Scientist: The target is a bacterial acyl carrier protein family member: MDDVRARLEQCFLAVFPDLTPAEIPDASPATVEAWDSLANATLVSVIEEEFGVELPMEELAELASFSLLLDHLQSEPNVR

The starting antibody Fv, with each chain numbered sequentially, is: VH: QITLKESGPTLVKPTQTLTLTCTFSGFSLSTSVIPGSWIRQPPGKALEWLASIFRRDDKLYNPSLKSRLTVTKDTSKNQVVLTMTNMDPVDTATYYCARWRIFLGLYWGQGTLVTVSS VL: DIQMTQSPSSLSTSVGDRVTITCRASQDIRSFLAWYQQKPGKAPKLLIYDASTLQSGVASRFSGSGSGTDFTFTISSLQPEDVATYFCQQALALRFTFGQGTKLEIK

Predicted structure:
């Protein structure tokens, strides 16, 4: 069951509604022009709401892509 | 159980600044990621989203109104505050605060009618 | 921004009739569509979220369907208390947008 991936895709579309499904797996600040510091903060807020988690501030700089966020969420034991 | 209540002036003169407060009950802003949002509805017209604020203090504004809007929150008072500058008669509307469960829907306060006239 | 186009803008029909209202999004919003009822002088009330999921406490005569860009709201048998304005909202993008509303009246 790939529920976490689909839910994370929803979060990305909430912040970046112009992304296509093909673009989302490789999304990062380097590939998504609209992904500035404000968009990043908003994306973190949306993810925290959707999954019921808190993302550590120090680690957020290292989780700056769809794939890194997905790996983190898939390993998180308290994801709802 | 969760309620939202808008408070502030009901009459504002053109050019004045409007300040509206939304007070949450049955729910704490300090423990929630749920965004607070402001939406308005001019009499007989469609709803228009104005601004949202999140737990991390990130803010989103309607681009057509962004230069006139400020949204803030005070978690100790469980309040979200909207400020809108340079009010004009066309800004006459019912102003709602709302709680958004992301991807679900909006849960609205009762609204407050703000009339802008001389 | 995701534009929501709703039709018809007004509808007058009889008690017991089936009511159908449609909403179209300018881009794919998957199932993230909500429907609201708003009576004069009142705040909007959430009826349906996720395109087809009935909010708790809402009468079963209300239903929703659709995905992608085309959505339908139905009242199976109109009741006098259903006189209101109905509107849709896309619930995907954080910059909320709304349909312009459908004013429902009884003949």
């Amino acid at each position: 069951m790939d529920d976490v991936r689909a839910r994370l895709e929803q979060c990305f579309l909430a912040v970046f509604p112009d992304l296509t499904p093909a673009e989302i797996p490789d999304a990062s600040p380097a590939t998504v022009e609209a992904w500035d510091s404000l968009a990043n903060a908003t994306l973190v807020s949306v993810i925290e709401e959707e999954f019921g988690v808190e993302l550590p501030m120090e680690e957020l700089a290292e989780l700056a892509s769809f794939s890194l966020l997905l790996d983190h969420l898939q390993s998180e034991p308290n994801v709802r | 159980q969760i309620t939202l209540k808008e408070s502030g002036p009901t009459l504002v003169k053109p050019t004045q600044t409007l300040t509206l407060t939304c007070t949450f009950s049955g729910f704490s802003l300090s423990t929630s990621v749920i965004p607070g949002s402001w939406i308005r509805q001019p009499p007989g017209k469609a709803l228009e989203w104005l601004a949202s604020i999140f737990r991390r203090d990130d803010k989103l504004y309607n681009p057509s109104l962004k230069s006139r809007l400020t949204v803030t929150k005070d978690t100790s008072k469980n309040q979200v505050v909207l400020t809108m500058t340079n009010m004009d008669p066309v800004d006459t509307a019912t102003y709602y605060c709302a709680r958004w469960r992301i991807f679900l829907g909006l849960y609205w306060g009762q609204g407050t009618l703000v009339t802008v006239s001389s | 921004d995701i534009q929501m186009t709703q039709s018809p803008s007004s509808l007058s029909t009889s008690v017991g009739d089936r009511v159908t209202i449609t909403c179209r999004a300018s881009q794919d919003i998957r199932s993230f569509l909500a429907w609201y009822q708003q009576k004069p002088g009142k705040a909007p009330k959430l009826l349906i979220y996720d395109a087809s999921t009935l909010q708790s406490g809402v009468a079963s005569r209300f239903s929703g369907s659709g995905s992608g860009t085309d959505f339908t709201f139905t009242i199976s048998s109109l009741q006098p208390e259903d006189v209101a304005t109905y509107f849709c909202q896309q619930a995907l993008a954080l910059r909320f947008t709304f349909g312009q509303g459908t004013k429902l009246e009884i003949k």

Colleague: All structures and binding effects here are computed, not measured.

Scientist: Would one expect heavy F54N to bind less well than the starting design?

Colleague: Yes, far weaker binding is predicted. In CDR-H2, F54 rests against the target's helical T42 and S45. The variant yields no reliable pose, but a small polar amide probably cannot cover that surface as the ring does. The starting design remains the baseline.

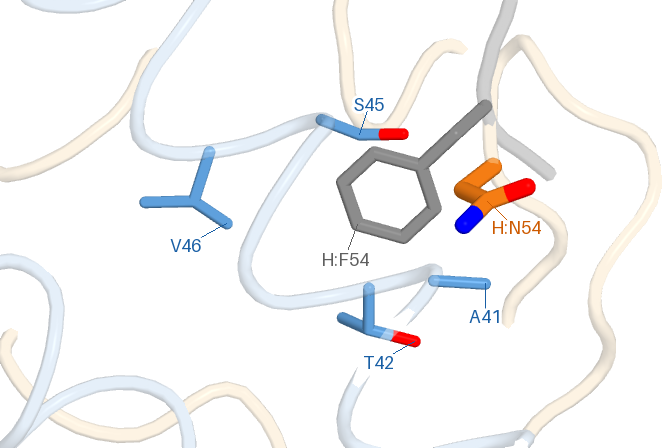
Heavy F54N, with the old side chain in gray, the new one in orange, and target A41, T42, S45 and V46 in blue. Only one of the repeated predictions is pictured each time, with dashes for its possible hydrogen bonds; the text follows the consensus of the predictions, so the two can differ.

Scientist: Is it true that heavy D58L leaves binding unaffected?

Colleague: No, predicted binding drops. This CDR-H2 aspartate touches target A41 and hydrogen bonds to target S45. Leucine cannot make that bond and may fit awkwardly, though without a dependable pose the cause stays open.

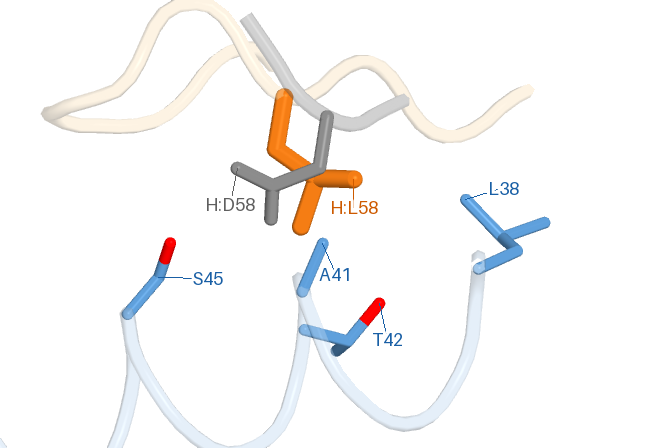
Heavy D58L beside target L38, A41, T42 and S45.

Scientist: Is binding preserved, improved or reduced after heavy R56N?

Colleague: Greatly reduced, by the prediction. From CDR-H2, R56 lies against target V44, forms a salt bridge with target E48 and hydrogen bonds to the backbone of target L55. The new contacts are uncertain, but short, neutral asparagine presumably lacks the reach and charge for those jobs.

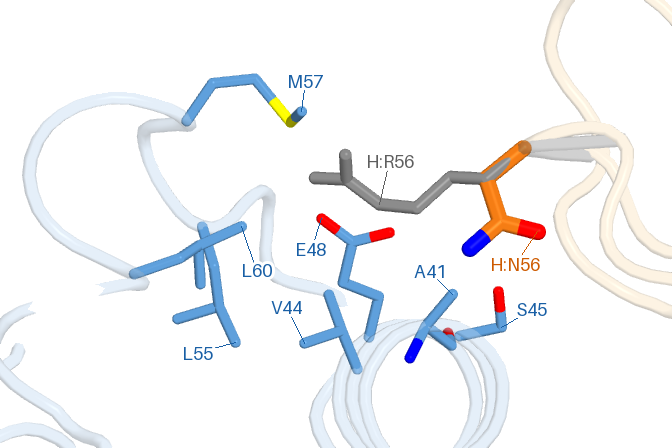
Heavy R56N laid onto the earlier design's pose, near target V44, E48 and L55.

Scientist: Light F32W: good idea or bad idea for binding?

Colleague: Bad idea as modelled, since binding falls. F32 in CDR-L1 leans on target Q10. Tryptophan is still aromatic, so its larger ring may be the difficulty, although the variant cannot be placed with confidence.

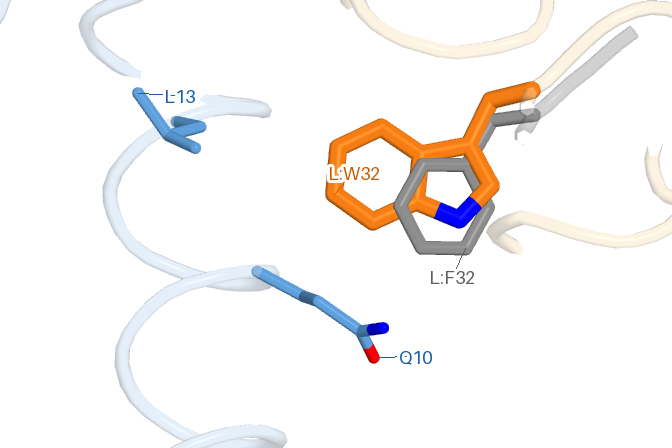
Light F32W with target Q10 and L13.

Scientist: Is heavy I102W predicted to bind less well than the baseline?

Colleague: Yes, much weaker binding is expected. I102 in CDR-H3 sits against V46 and E49 on a target helix. No trustworthy pose emerges for the variant; a broad, rigid ring may not fit where the compact isoleucine does.

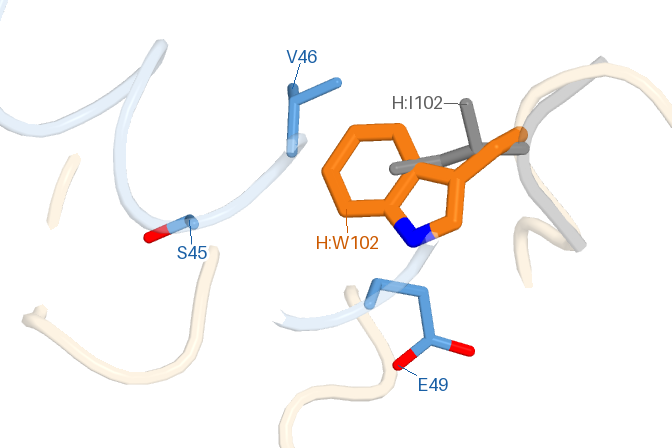
Heavy I102W near target S45, V46 and E49.

Scientist: Would heavy F103L leave binding unchanged?

Colleague: No, computed binding falls sharply. This CDR-H3 ring spans target Q10, C11, A14 and E50, linking two helical stretches. Leucine's placement is unresolved, but it is also hydrophobic, which suggests that the ring's breadth and flatness matter.

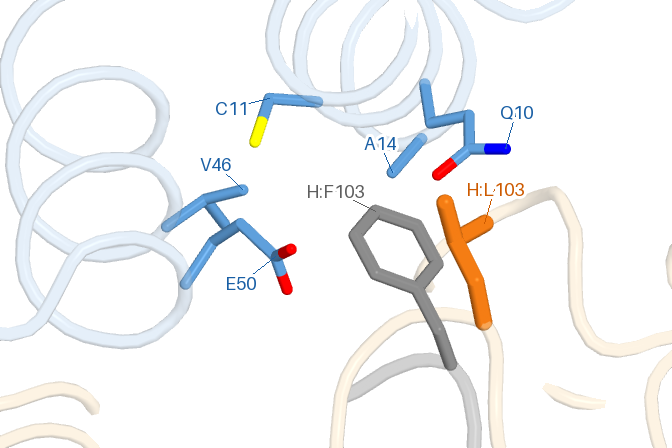
Heavy F103L among target Q10, C11, A14, V46 and E50.

Scientist: Does light A93Y preserve, improve or reduce binding?

Colleague: It reduces predicted binding. A93 in CDR-L3 meets P17 in a target loop. Tyrosine may be too large for that close approach, though there is no firm pose to confirm it.

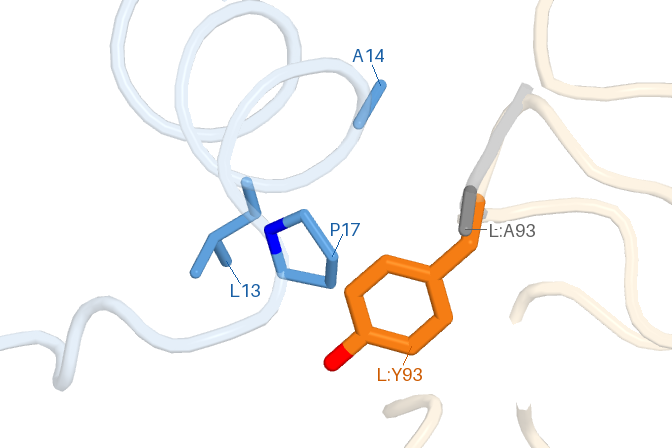
Light A93Y beside target L13, A14 and P17.

Scientist: And heavy I102F, a good or a bad idea?

Colleague: Bad, with a large predicted loss. Isoleucine's packing against target V46 and E49 again gives way to an uncertain pose. Together with the tryptophan result, this suggests that the site takes aromatic bulk poorly.

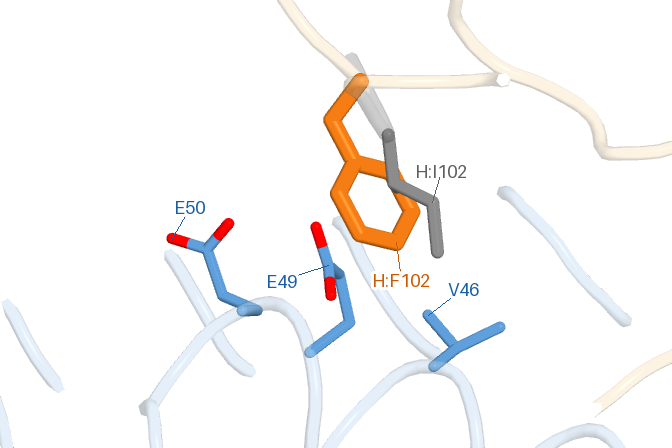
Heavy I102F laid onto the earlier design's pose, with target V46, E49 and E50.

Scientist: Would light L92T be expected to bind less well than the baseline?

Colleague: Yes, far less well in the prediction. L92 in CDR-L3 makes a hydrophobic contact with target L13. The variant has no convincing pose, but shorter, more polar threonine is probably a poor partner for that leucine.

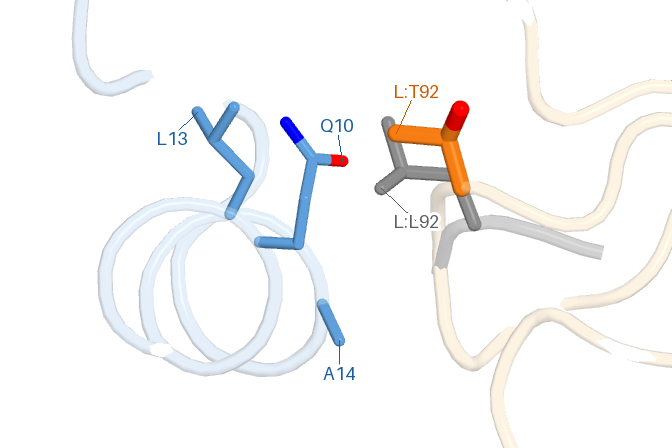
Light L92T near target Q10, L13 and A14.

Scientist: Is binding unaffected by heavy D58P?

Colleague: No, it is predicted to rise. Proline keeps the contact with target A41 and adds one with target T42, while the hydrogen bond to target S45 goes. That bond is apparently dispensable. Since leucine fares worse here, the benefit may come from proline's compact shape or its restraint of the loop, rather than hydrophobicity alone. D58P joins the baseline.

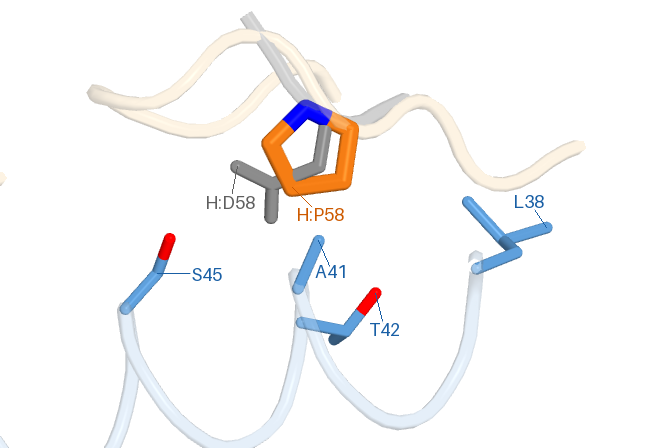
Heavy D58P beside target L38, A41, T42 and S45.

Scientist: With light L94M, is binding preserved, improved or reduced?

Colleague: Reduced, as computed. In the baseline, this CDR-L3 leucine contacts target A14, V15 and V46, and its backbone hydrogen bonds to that of A14. Methionine keeps all but the V15 contact, and heavy L60 picks up target L38. Branched leucine may simply fill the site better than a flexible chain, and it stays.

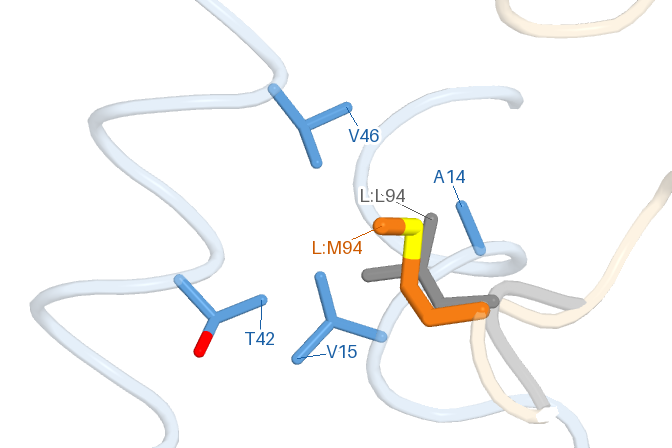
Light L94M among target A14, V15, T42 and V46.

Scientist: Heavy W100H: good idea or bad?

Colleague: Good idea, as predicted affinity rises. Both residues at this CDR-H3 position only graze target E49, and light L94 loses its contact with target V15, so the contacts do not explain the gain. The baseline now carries heavy D58P/W100H.

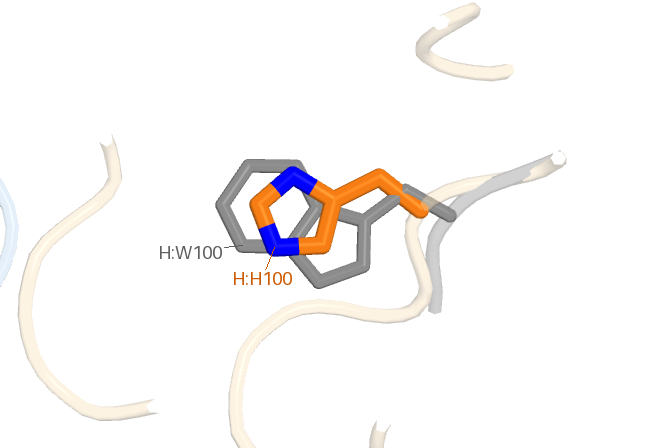
Heavy W100H, with no target residue close enough to be drawn.

Scientist: Is the light R30M variant expected to bind less well than the baseline?

Colleague: No, it is predicted to bind better. R30 in CDR-L1 merely brushes target E9, Q10 and L13, whereas methionine settles against Q10. An uncharged, flexible side chain may lie along that helix more readily than arginine, whose charge favors water. The mutation is carried forward.

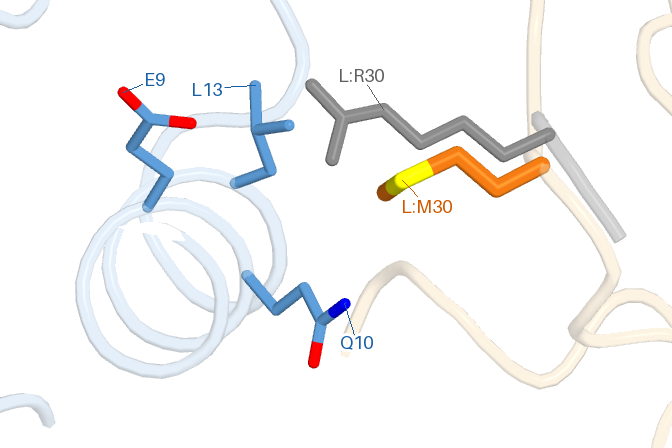
Light R30M with target E9, Q10 and L13.

Scientist: Is it true that heavy I102T makes no difference to binding?

Colleague: No, modelled binding drops steeply. Threonine still touches target V46, but trades packing against target E49 for hydrogen bonds to it from both backbone and side chain. These apparently do not repay the lost nonpolar surface. With the aromatic rounds, this points to a need for a medium-sized aliphatic residue.

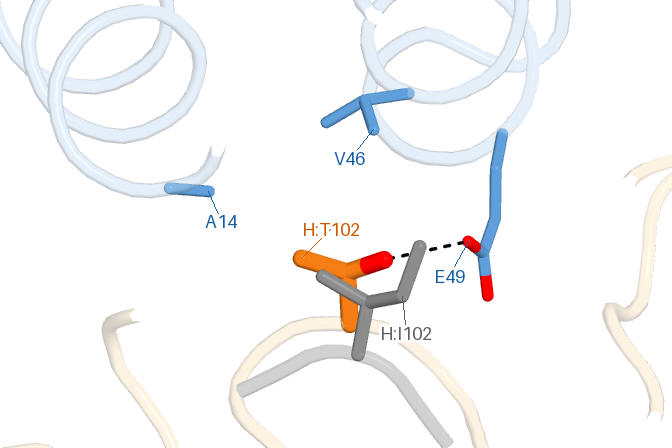
Heavy I102T near target A14, V46 and E49.

Scientist: Is binding preserved, improved or reduced following light L92V?

Colleague: Strongly reduced, the prediction says. Leucine presses against target L13, while valine only skims L13 and A14. New contacts from heavy P35 to target E49 and heavy R55 to target E54 do not compensate. Valine and threonine are both shorter and branch close to the backbone, so reach probably matters here.

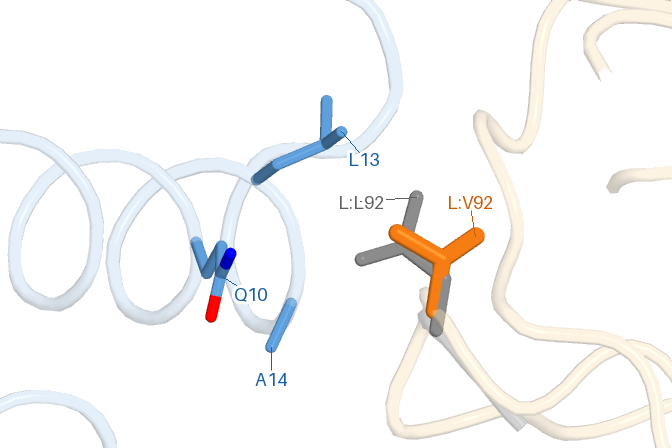
Light L92V near target Q10, L13 and A14.

Scientist: What about heavy P35R, good or bad for binding?

Colleague: Neither, really. Predicted binding holds steady. Either residue at this CDR-H1 position hardly reaches target E49, so the added charge finds no salt bridge. Heavy I102 gains a contact with target E50, and light L94 with target V15, without evident benefit. The baseline keeps proline.

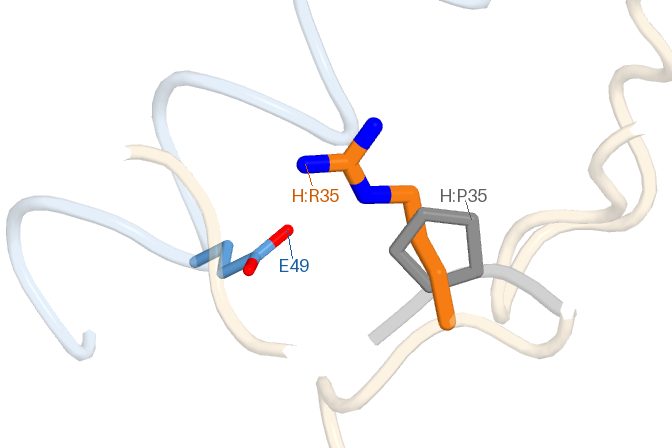
Heavy P35R beside target E49.

Scientist: Should light L94G bind less well than the baseline?

Colleague: Yes, a large loss is expected. Glycine removes the side chain that meets target A14 and V46. It could in principle keep the backbone hydrogen bond to A14, but may loosen the loop that presents it. The pose is too uncertain to tell.

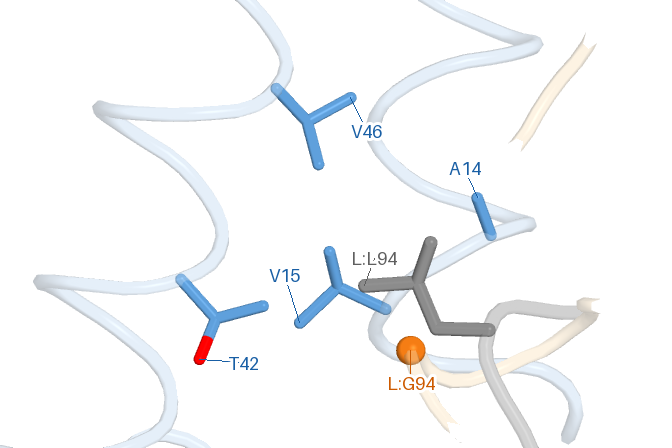
Light L94G among target A14, V15, T42 and V46.

Scientist: Would heavy V33N leave binding unaffected?

Colleague: Yes, essentially unaffected in the prediction. Valine and asparagine both rest on target E49 from CDR-H1, suggesting that this spot tolerates a small polar residue. Light M30 loses its contact with target Q10 at no clear cost. The baseline keeps valine.

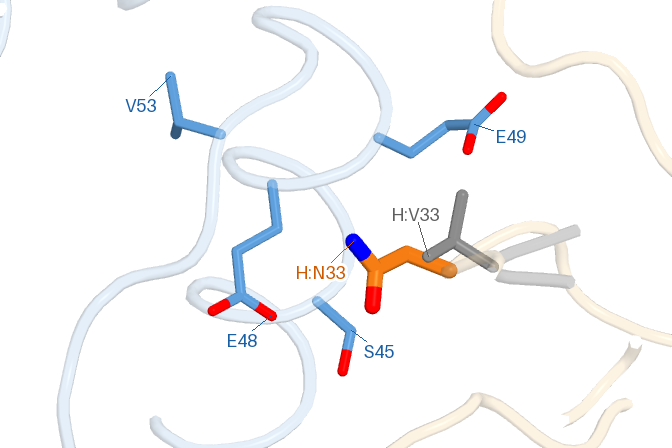
Heavy V33N with target S45, E48, E49 and V53.

Scientist: Which design comes out best overall?

Colleague: The one with heavy D58P/W100H and light R30M. Its interface is confidently modelled, and it is predicted to bind far better than the start: VH: QITLKESGPTLVKPTQTLTLTCTFSGFSLSTSVIPGSWIRQPPGKALEWLASIFRRDPKLYNPSLKSRLTVTKDTSKNQVVLTMTNMDPVDTATYYCARHRIFLGLYWGQGTLVTVSS VL: DIQMTQSPSSLSTSVGDRVTITCRASQDIMSFLAWYQQKPGKAPKLLIYDASTLQSGVASRFSGSGSGTDFTFTISSLQPEDVATYFCQQALALRFTFGQGTKLEIK

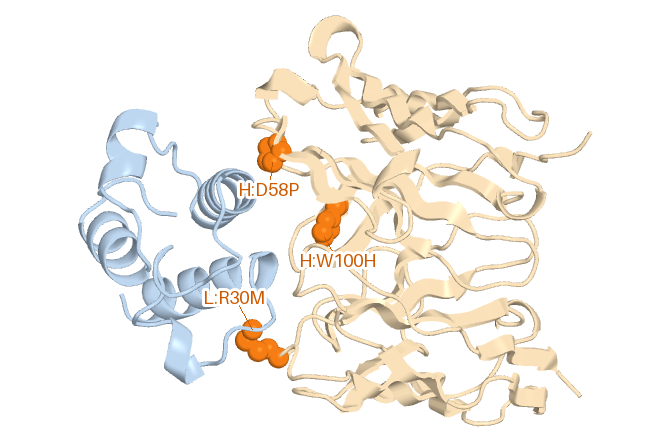
The whole final complex, with the target in pale blue, the binder in pale orange and the side chains that differ from the start as orange spheres.

Scientist: So what does this target want from a binder?

Colleague: The predictions favor closely fitted packing against its helices. On the heavy chain, that means aromatic F54 over target T42 and S45, aromatic F103 across target Q10, C11, A14 and E50, aliphatic I102 against target V46 and E49, and compact P58 by target A41 and T42. Heavy R56 supplies a long, positive side chain for target E48.

On the light chain, they favor leucine at 92 for target L13 and at 94 for target A14 and V46, small A93 by target P17, and M30 and F32 against target Q10. Histidine is also preferred to tryptophan at heavy 100, for unclear reasons, while heavy 33 and 35 each tolerate the one mutation tried.

They argue against larger rings at heavy 102, light 32 and light 93, against leucine at heavy 58 or methionine at light 94, and against shrinking the main packing residues, even in exchange for hydrogen bonds.